# A nanobody against a bacterial PilZ domain-containing protein

How do you grip a surface that is both greasy and charged? On this bacterial PilZ domain-containing protein, the site is mostly helical, with leucines and isoleucines set among glutamates, lysine and arginines. A binder has to cover the hydrocarbon without stranding the charges.

Here is the target: MFSRKTNDLLFEFFDEERRAFFRVKPSSKKPITVSIGRNRYKVKDIGAGGMSIYRSVEDKGLERGKKYPFKITLPLINEVISGTFRIVDISDRAYHCIFVNLGIEKREKVHLFVLERQKEELRAKRTS

Here is our starting nanobody: QVQLVESGGGLVQAGGSLRLSCAASRSVDHILIMGWYRQAPGKQRELVADINKYGKADYADSVKGRFTIARDNAKNTAYLQMNSLKPEDTAVYYCNAILLRTRLEGLWGQGTQVTVSS

The predicted pose of the binder on its target:
Amino acid sequence: MFSRKTNDLLFEFFDEERRAFFRVKPSSKKPITVSIGRNRYKVKDIGAGGMSIYRSVEDKGLERGKKYPFKITLPLINEVISGTFRIVDISDRAYHCIFVNLGIEKREKVHLFVLERQKEELRAKRTS
Amino acid sequence: QVQLVESGGGLVQAGGSLRLSCAASRSVDHILIMGWYRQAPGKQRELVADINKYGKADYADSVKGRFTIARDNAKNTAYLQMNSLKPEDTAVYYCNAILLRTRLEGLWGQGTQVTVSS
């Protein structure tokens, strides 16, 4: 029964250690952008510890090892988070970022977004 | 150690109402989601309703329009108002809470029996 498997998966994702390993992709219907100064980047995936953002038209802006202030709106919970992340790796299509000292309230908001997005993904699988 | 204390179950006639409560045994910051699951004999445990810390509720299709979940963050307590009860709602109802921590695990209550007679 699909609803049983859906419920079991939800329980597996409620452990914060497991959430730190999981990343969620934004919905194609509700894409997420992150702002760094005047530049905007599409979010590829996001989790409790950081995010990956697409390299695009303004590819010369971010450097490995450097910290950047960011602002992001998390649609499912309607929260705006500003903070700092560090570029830890650069791949062909993405910058890989980790949060720097995000603070407990902001970490809570990111964790909650990840949980709500996961529920949305599981619900979509049930109806497809 | 945090425990979930459930109350409000019992026997009720079809068409009646019950209100379940679930409270954390001590004040705990950062409870992300609270909710109820139920399990009838011989069946799998299923989600009934949950509610996040900002008040967004989700319901199983079978209870939409009849059940309402609410949450009092100051008291670390969730409430499930169950109206228009049907014999099919008969089950043990379990409270669940998801907390924020590096090694968080979901907490479960001991369960409360809800029996709906025709």

Numbering runs sequentially along each chain, not by an antibody scheme. Every structure and binding effect here is computed, not measured. We compare each mutant with the best so far, the working design.

## 1. H30L and D50N

These changes in the binder weaken predicted binding. In CDR1, His30 hydrogen-bonds to the target's Glu108 and touches Ile104; in CDR2, Asp50 forms a salt bridge with the target's Lys119. Leucine cannot make that hydrogen bond and asparagine has no charge, so either could be responsible. The mutant finds no reliable pose.

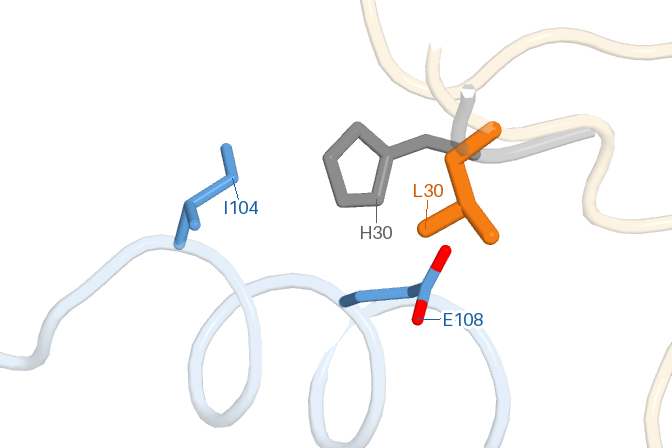
H30L on the earlier pose near Ile104 and Glu108, with the old side chain gray, the new one orange and target residues blue. Here and below, any dashes link polar atoms that lie close in one sampled model; a bond that most other predictions lack is treated as absent in the text.

## 2. H30N and L104H

This variant may well bind less tightly, the model suggests. Asparagine can donate a hydrogen bond but lacks the ring that His30 rests against the target. The binder's Leu104, in CDR3, has no steady contact to lose, and the mutant's placement is too uncertain to separate the effects.

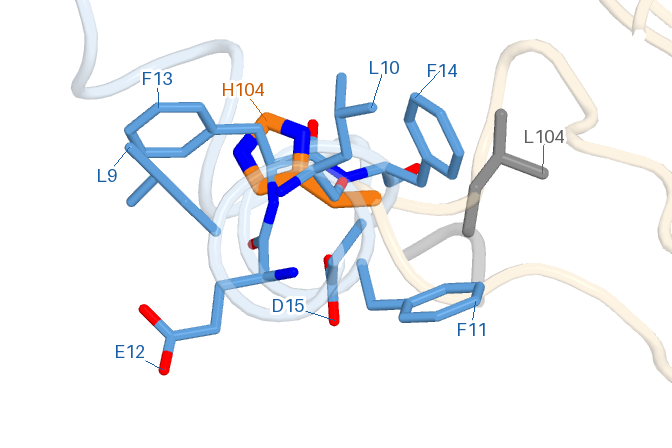
L104H on the earlier pose, near target residues Leu9 through Asp15.

## 3. Y54D and N96R

Once these changes are made, the modelled interaction is undermined. Tyr54 in CDR2 lies against the target's Leu112, a poor neighbor for aspartate. Arginine adds bulk and charge at a CDR3 position with no lasting contact. No dependable pose emerges to check either idea.

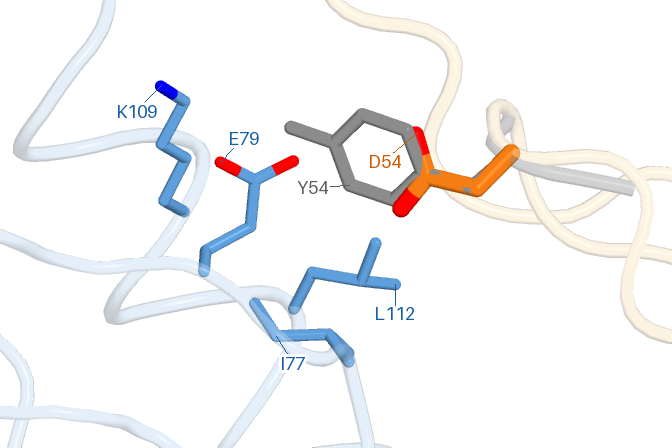
Y54D on the earlier pose, near the target's Ile77, Glu79, Lys109 and Leu112.

## 4. D58Q and L100H

Applied to the working design, this pair is predicted to disfavor binding. Asp58 in CDR2 bridges the target's Lys119 and Arg123, though it sits near the like-charged Glu116. Leu100 in CDR3 nestles against the target's Ile104, Glu108 and His111. Losing the charge or the greasy fit could explain why the pose becomes uncertain.

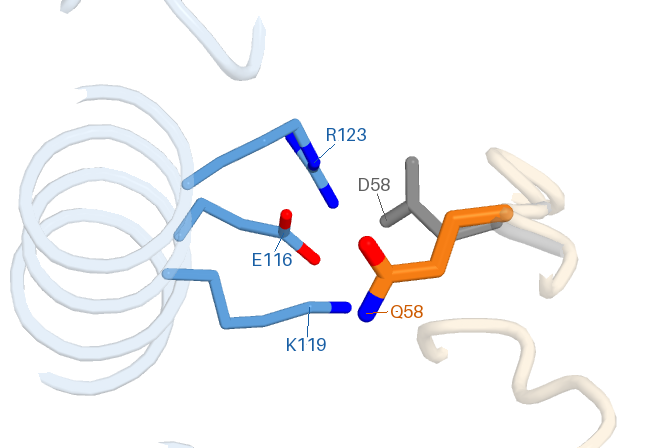
D58Q on the earlier pose, near the target's Glu116, Lys119 and Arg123.

## 5. D50Q and I98P

These substitutions reduce predicted affinity. Glutamine cannot form Asp50's salt bridge, and proline replaces a CDR3 side chain that covers the target's Leu115 while constraining the backbone. Both are plausible costs, but the model cannot place this mutant with confidence.

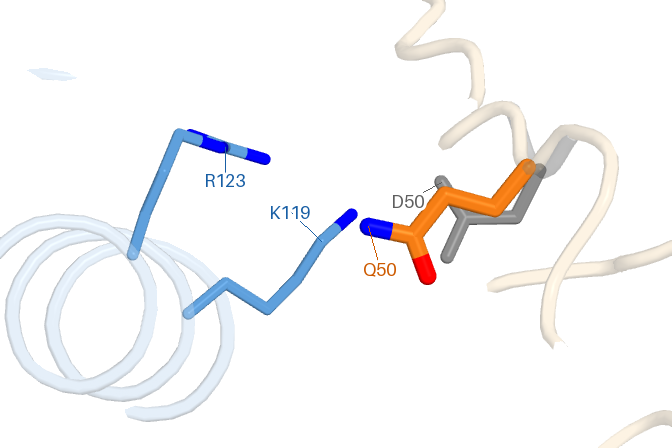
D50Q on the earlier pose, near the target's Lys119 and Arg123.

## 6. D58G and L104R

Together these changes weaken computed binding. Glycine strips away both of Asp58's salt bridges and loosens the backbone, while arginine puts a charge where the binder has no steady contact. With no trustworthy pose, the lost bridges are only a suspect.

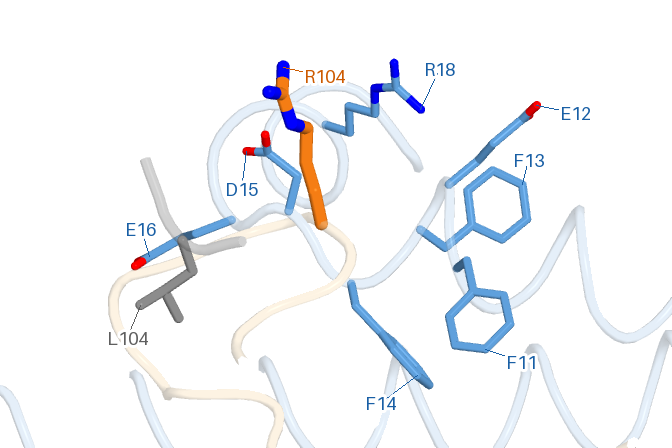
L104R on the earlier pose, near target residues Phe11 through Glu16, and Arg18.

## 7. N52E and L100W

We expect this variant to bind less tightly. Asn52 in CDR2 touches the target's Leu112 and hydrogen-bonds to Glu116, which glutamate could repel. Tryptophan may be too large for Leu100's niche. The binding geometry stays unresolved.

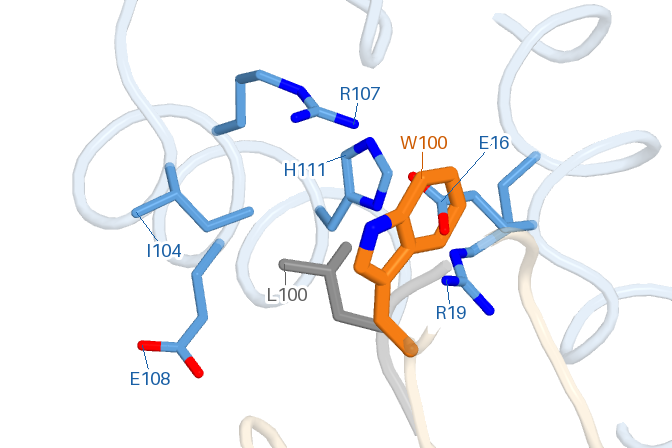
L100W on the earlier pose, near target residues including Ile104, Arg107, Glu108 and His111.

## 8. L32I

Once L32I is made, the predicted interaction is undermined. Leu32 in CDR1 fits against the target's Glu108, His111 and Leu115. Isoleucine is just as greasy but branches closer to the backbone, and the pose is no longer secure. This lone change suggests that shape matters here.

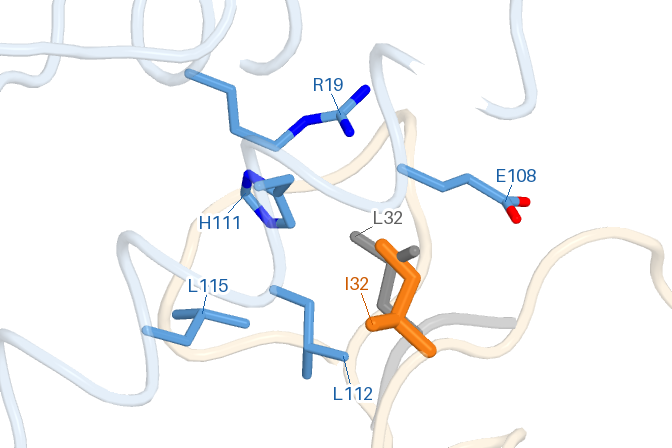
L32I near the target's Arg19, Glu108, His111, Leu112 and Leu115.

## 9. E105V

Applied to the working design, E105V strongly favors binding in the model, and we carry it forward. Neither glutamate nor valine makes steady contact from this CDR3 position, but the pose shifts. The binder's Tyr54 gains a hydrogen bond to the target's Glu79, Leu100 reaches the target's Arg107, and the Thr102 backbone hydrogen-bonds to that same arginine. Leu32 slips off the target's Leu115. The benefit looks indirect, perhaps from reshaping the loop or removing a charge.

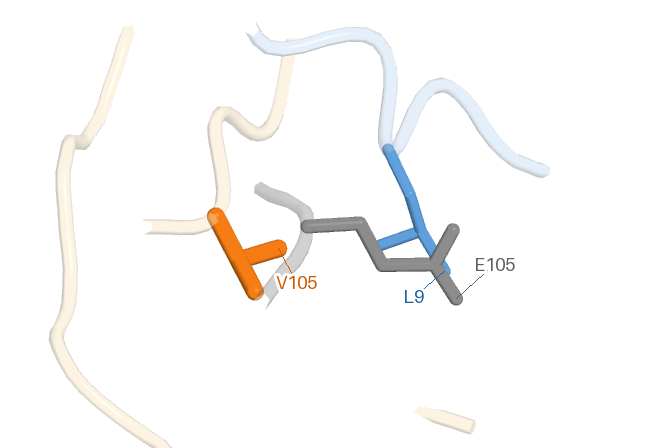
E105V near the target's Leu9.

## 10. D50E and R101G

These substitutions sharply reduce predicted affinity. Glutamate keeps Asp50's charge but lengthens its reach toward the target's Lys119. Arg101 only grazes the target's Ile104 and Arg107, yet glycine might make CDR3 too flexible. No convincing pose remains to tell us which matters.

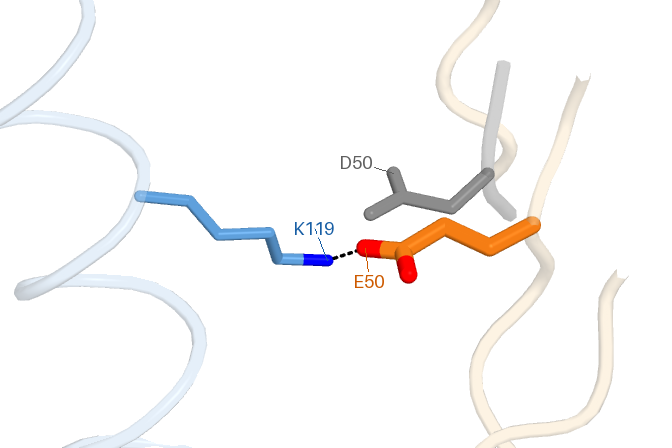
D50E near the target's Lys119.

## 11. Y54L and G106N

This pair strengthens predicted binding, and both changes join the working design. Leu54 keeps tyrosine's contacts with the target's Ile77 and Leu112, natural partners for an aliphatic side chain, but gives up Glu79. Asn106 in CDR3 brushes the target's Glu16, where glycine had no steady contact. As the pose shifts, the binder's Lys53 leaves Leu112. These contacts do not readily explain the gain, and neither change can claim it alone.

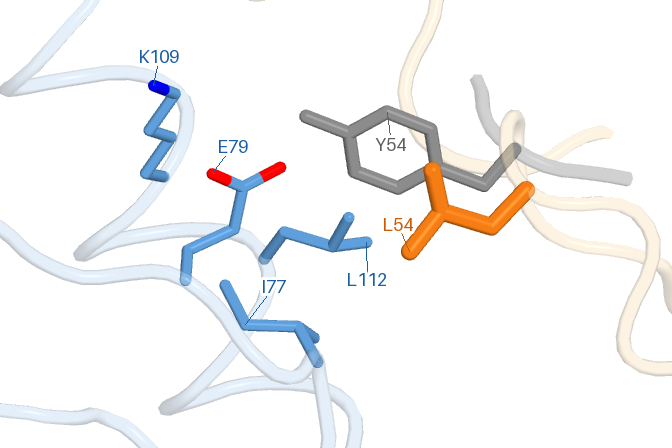
Y54L near the target's Ile77, Glu79, Lys109 and Leu112.

## 12. L32V and L100Q

The model suggests this variant binds far less tightly. In the working design, Leu32 contacts the target's Glu108, His111, Leu112 and Leu115, while Leu100 covers Ile104, Arg107, Glu108 and His111. Valine is shorter and glutamine is polar, so both probably erode this central packing. The mutant has no credible pose.

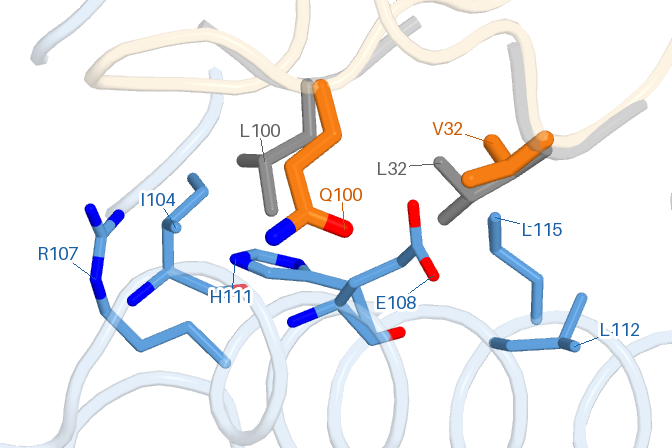
L32V and L100Q on the earlier pose, near target residues including Ile104, Glu108, His111 and Leu115.

## 13. D29S and L54Y

Once these changes are made, the modelled interaction is about the same, so we keep the working design. Position 29 in CDR1 makes no steady contact either way. Tyr54 recovers its hydrogen bond to the target's Glu79. In the shifted pose, the binder's Ile33 and Lys53 reach the target's Leu112, and Ile98 reaches Phe14. More contacts bring no clear gain, and position 54 seems to accept either side chain.

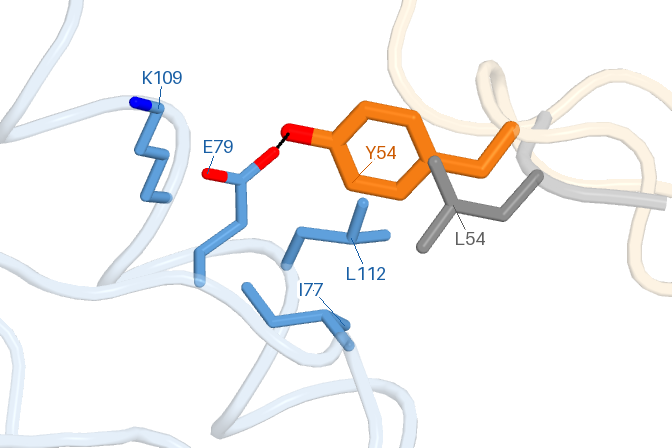
L54Y near the target's Ile77, Glu79, Lys109 and Leu112.

## 14. I33S and D50E

Applied to the working design, this pair disfavors predicted binding. Serine loses the contact that Ile33, in CDR1, makes with the target's Leu115. Glu50 keeps the salt bridge to Lys119, and a shift brings the binder's Leu104 against the target's Arg19. The lost packing is a plausible cause, though the longer acid may contribute.

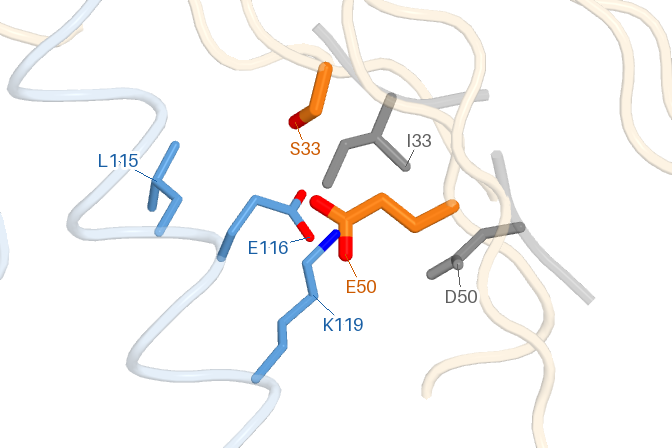
I33S and D50E near the target's Leu115, Glu116 and Lys119.

## 15. D50F and D58Y

These substitutions greatly reduce predicted affinity. Both aspartates lose their salt bridges, and the binder adopts a different pose, with Phe50 against the target's Leu10 and Phe14, and Tyr58 against Phe13 and Phe14. The rings find greasy partners, but apparently cannot replace the pairing with Lys119 and Arg123.

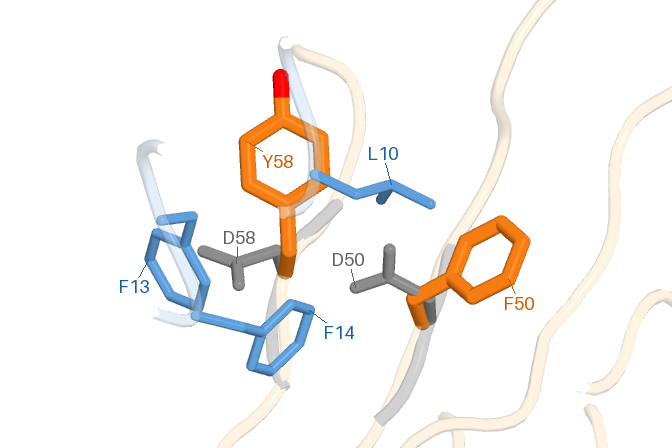
D50F and D58Y, with the old binder laid onto the new pose, near the target's Leu10, Phe13 and Phe14.

## What this target asks of a binder

Our best design carries Y54L, E105V and G106N: QVQLVESGGGLVQAGGSLRLSCAASRSVDHILIMGWYRQAPGKQRELVADINKLGKADYADSVKGRFTIARDNAKNTAYLQMNSLKPEDTAVYYCNAILLRTRLVNLWGQGTQVTVSS

It is predicted to bind far better than the start, with moderate confidence in the modelled interface.

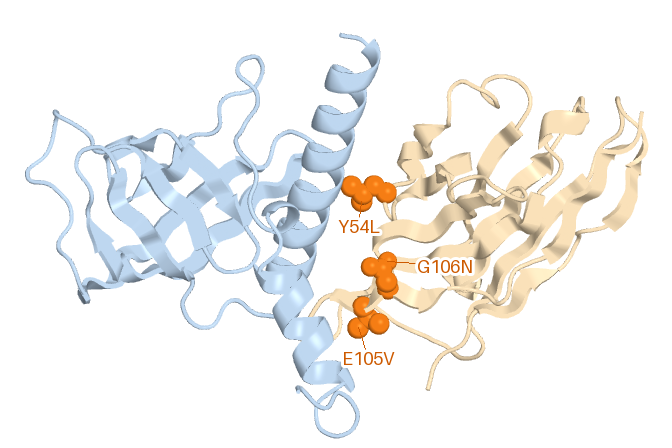
The final complex, with the target pale blue, the binder pale orange and changed side chains as orange spheres.

The predictions favor an aliphatic core of binder Leu32, Ile33, Ile98 and Leu100, covering the target helix from Ile104 to Leu115. Leucine or tyrosine at binder position 54 extends that cover to the target's Ile77 and Leu112.

Around this core, they favor matched polar partners. The binder's His30 and Lys53 meet the target's Glu108, Asn52 and Lys56 meet Glu116, Asp50 meets Lys119, and Asp58 meets both Lys119 and Arg123. In CDR3, the Thr102 backbone bonds to the target's Arg107, Arg103 pairs with Glu17, and Leu104 rests on His111. Valine is favored over glutamate at binder position 105, even without steady contact.

The predictions argue against reshaping Leu32, putting polar side chains in the core, or removing the charges of Asp50 and Asp58. Only the first of these warnings rests on an isolated change; the others are inferences from pairs.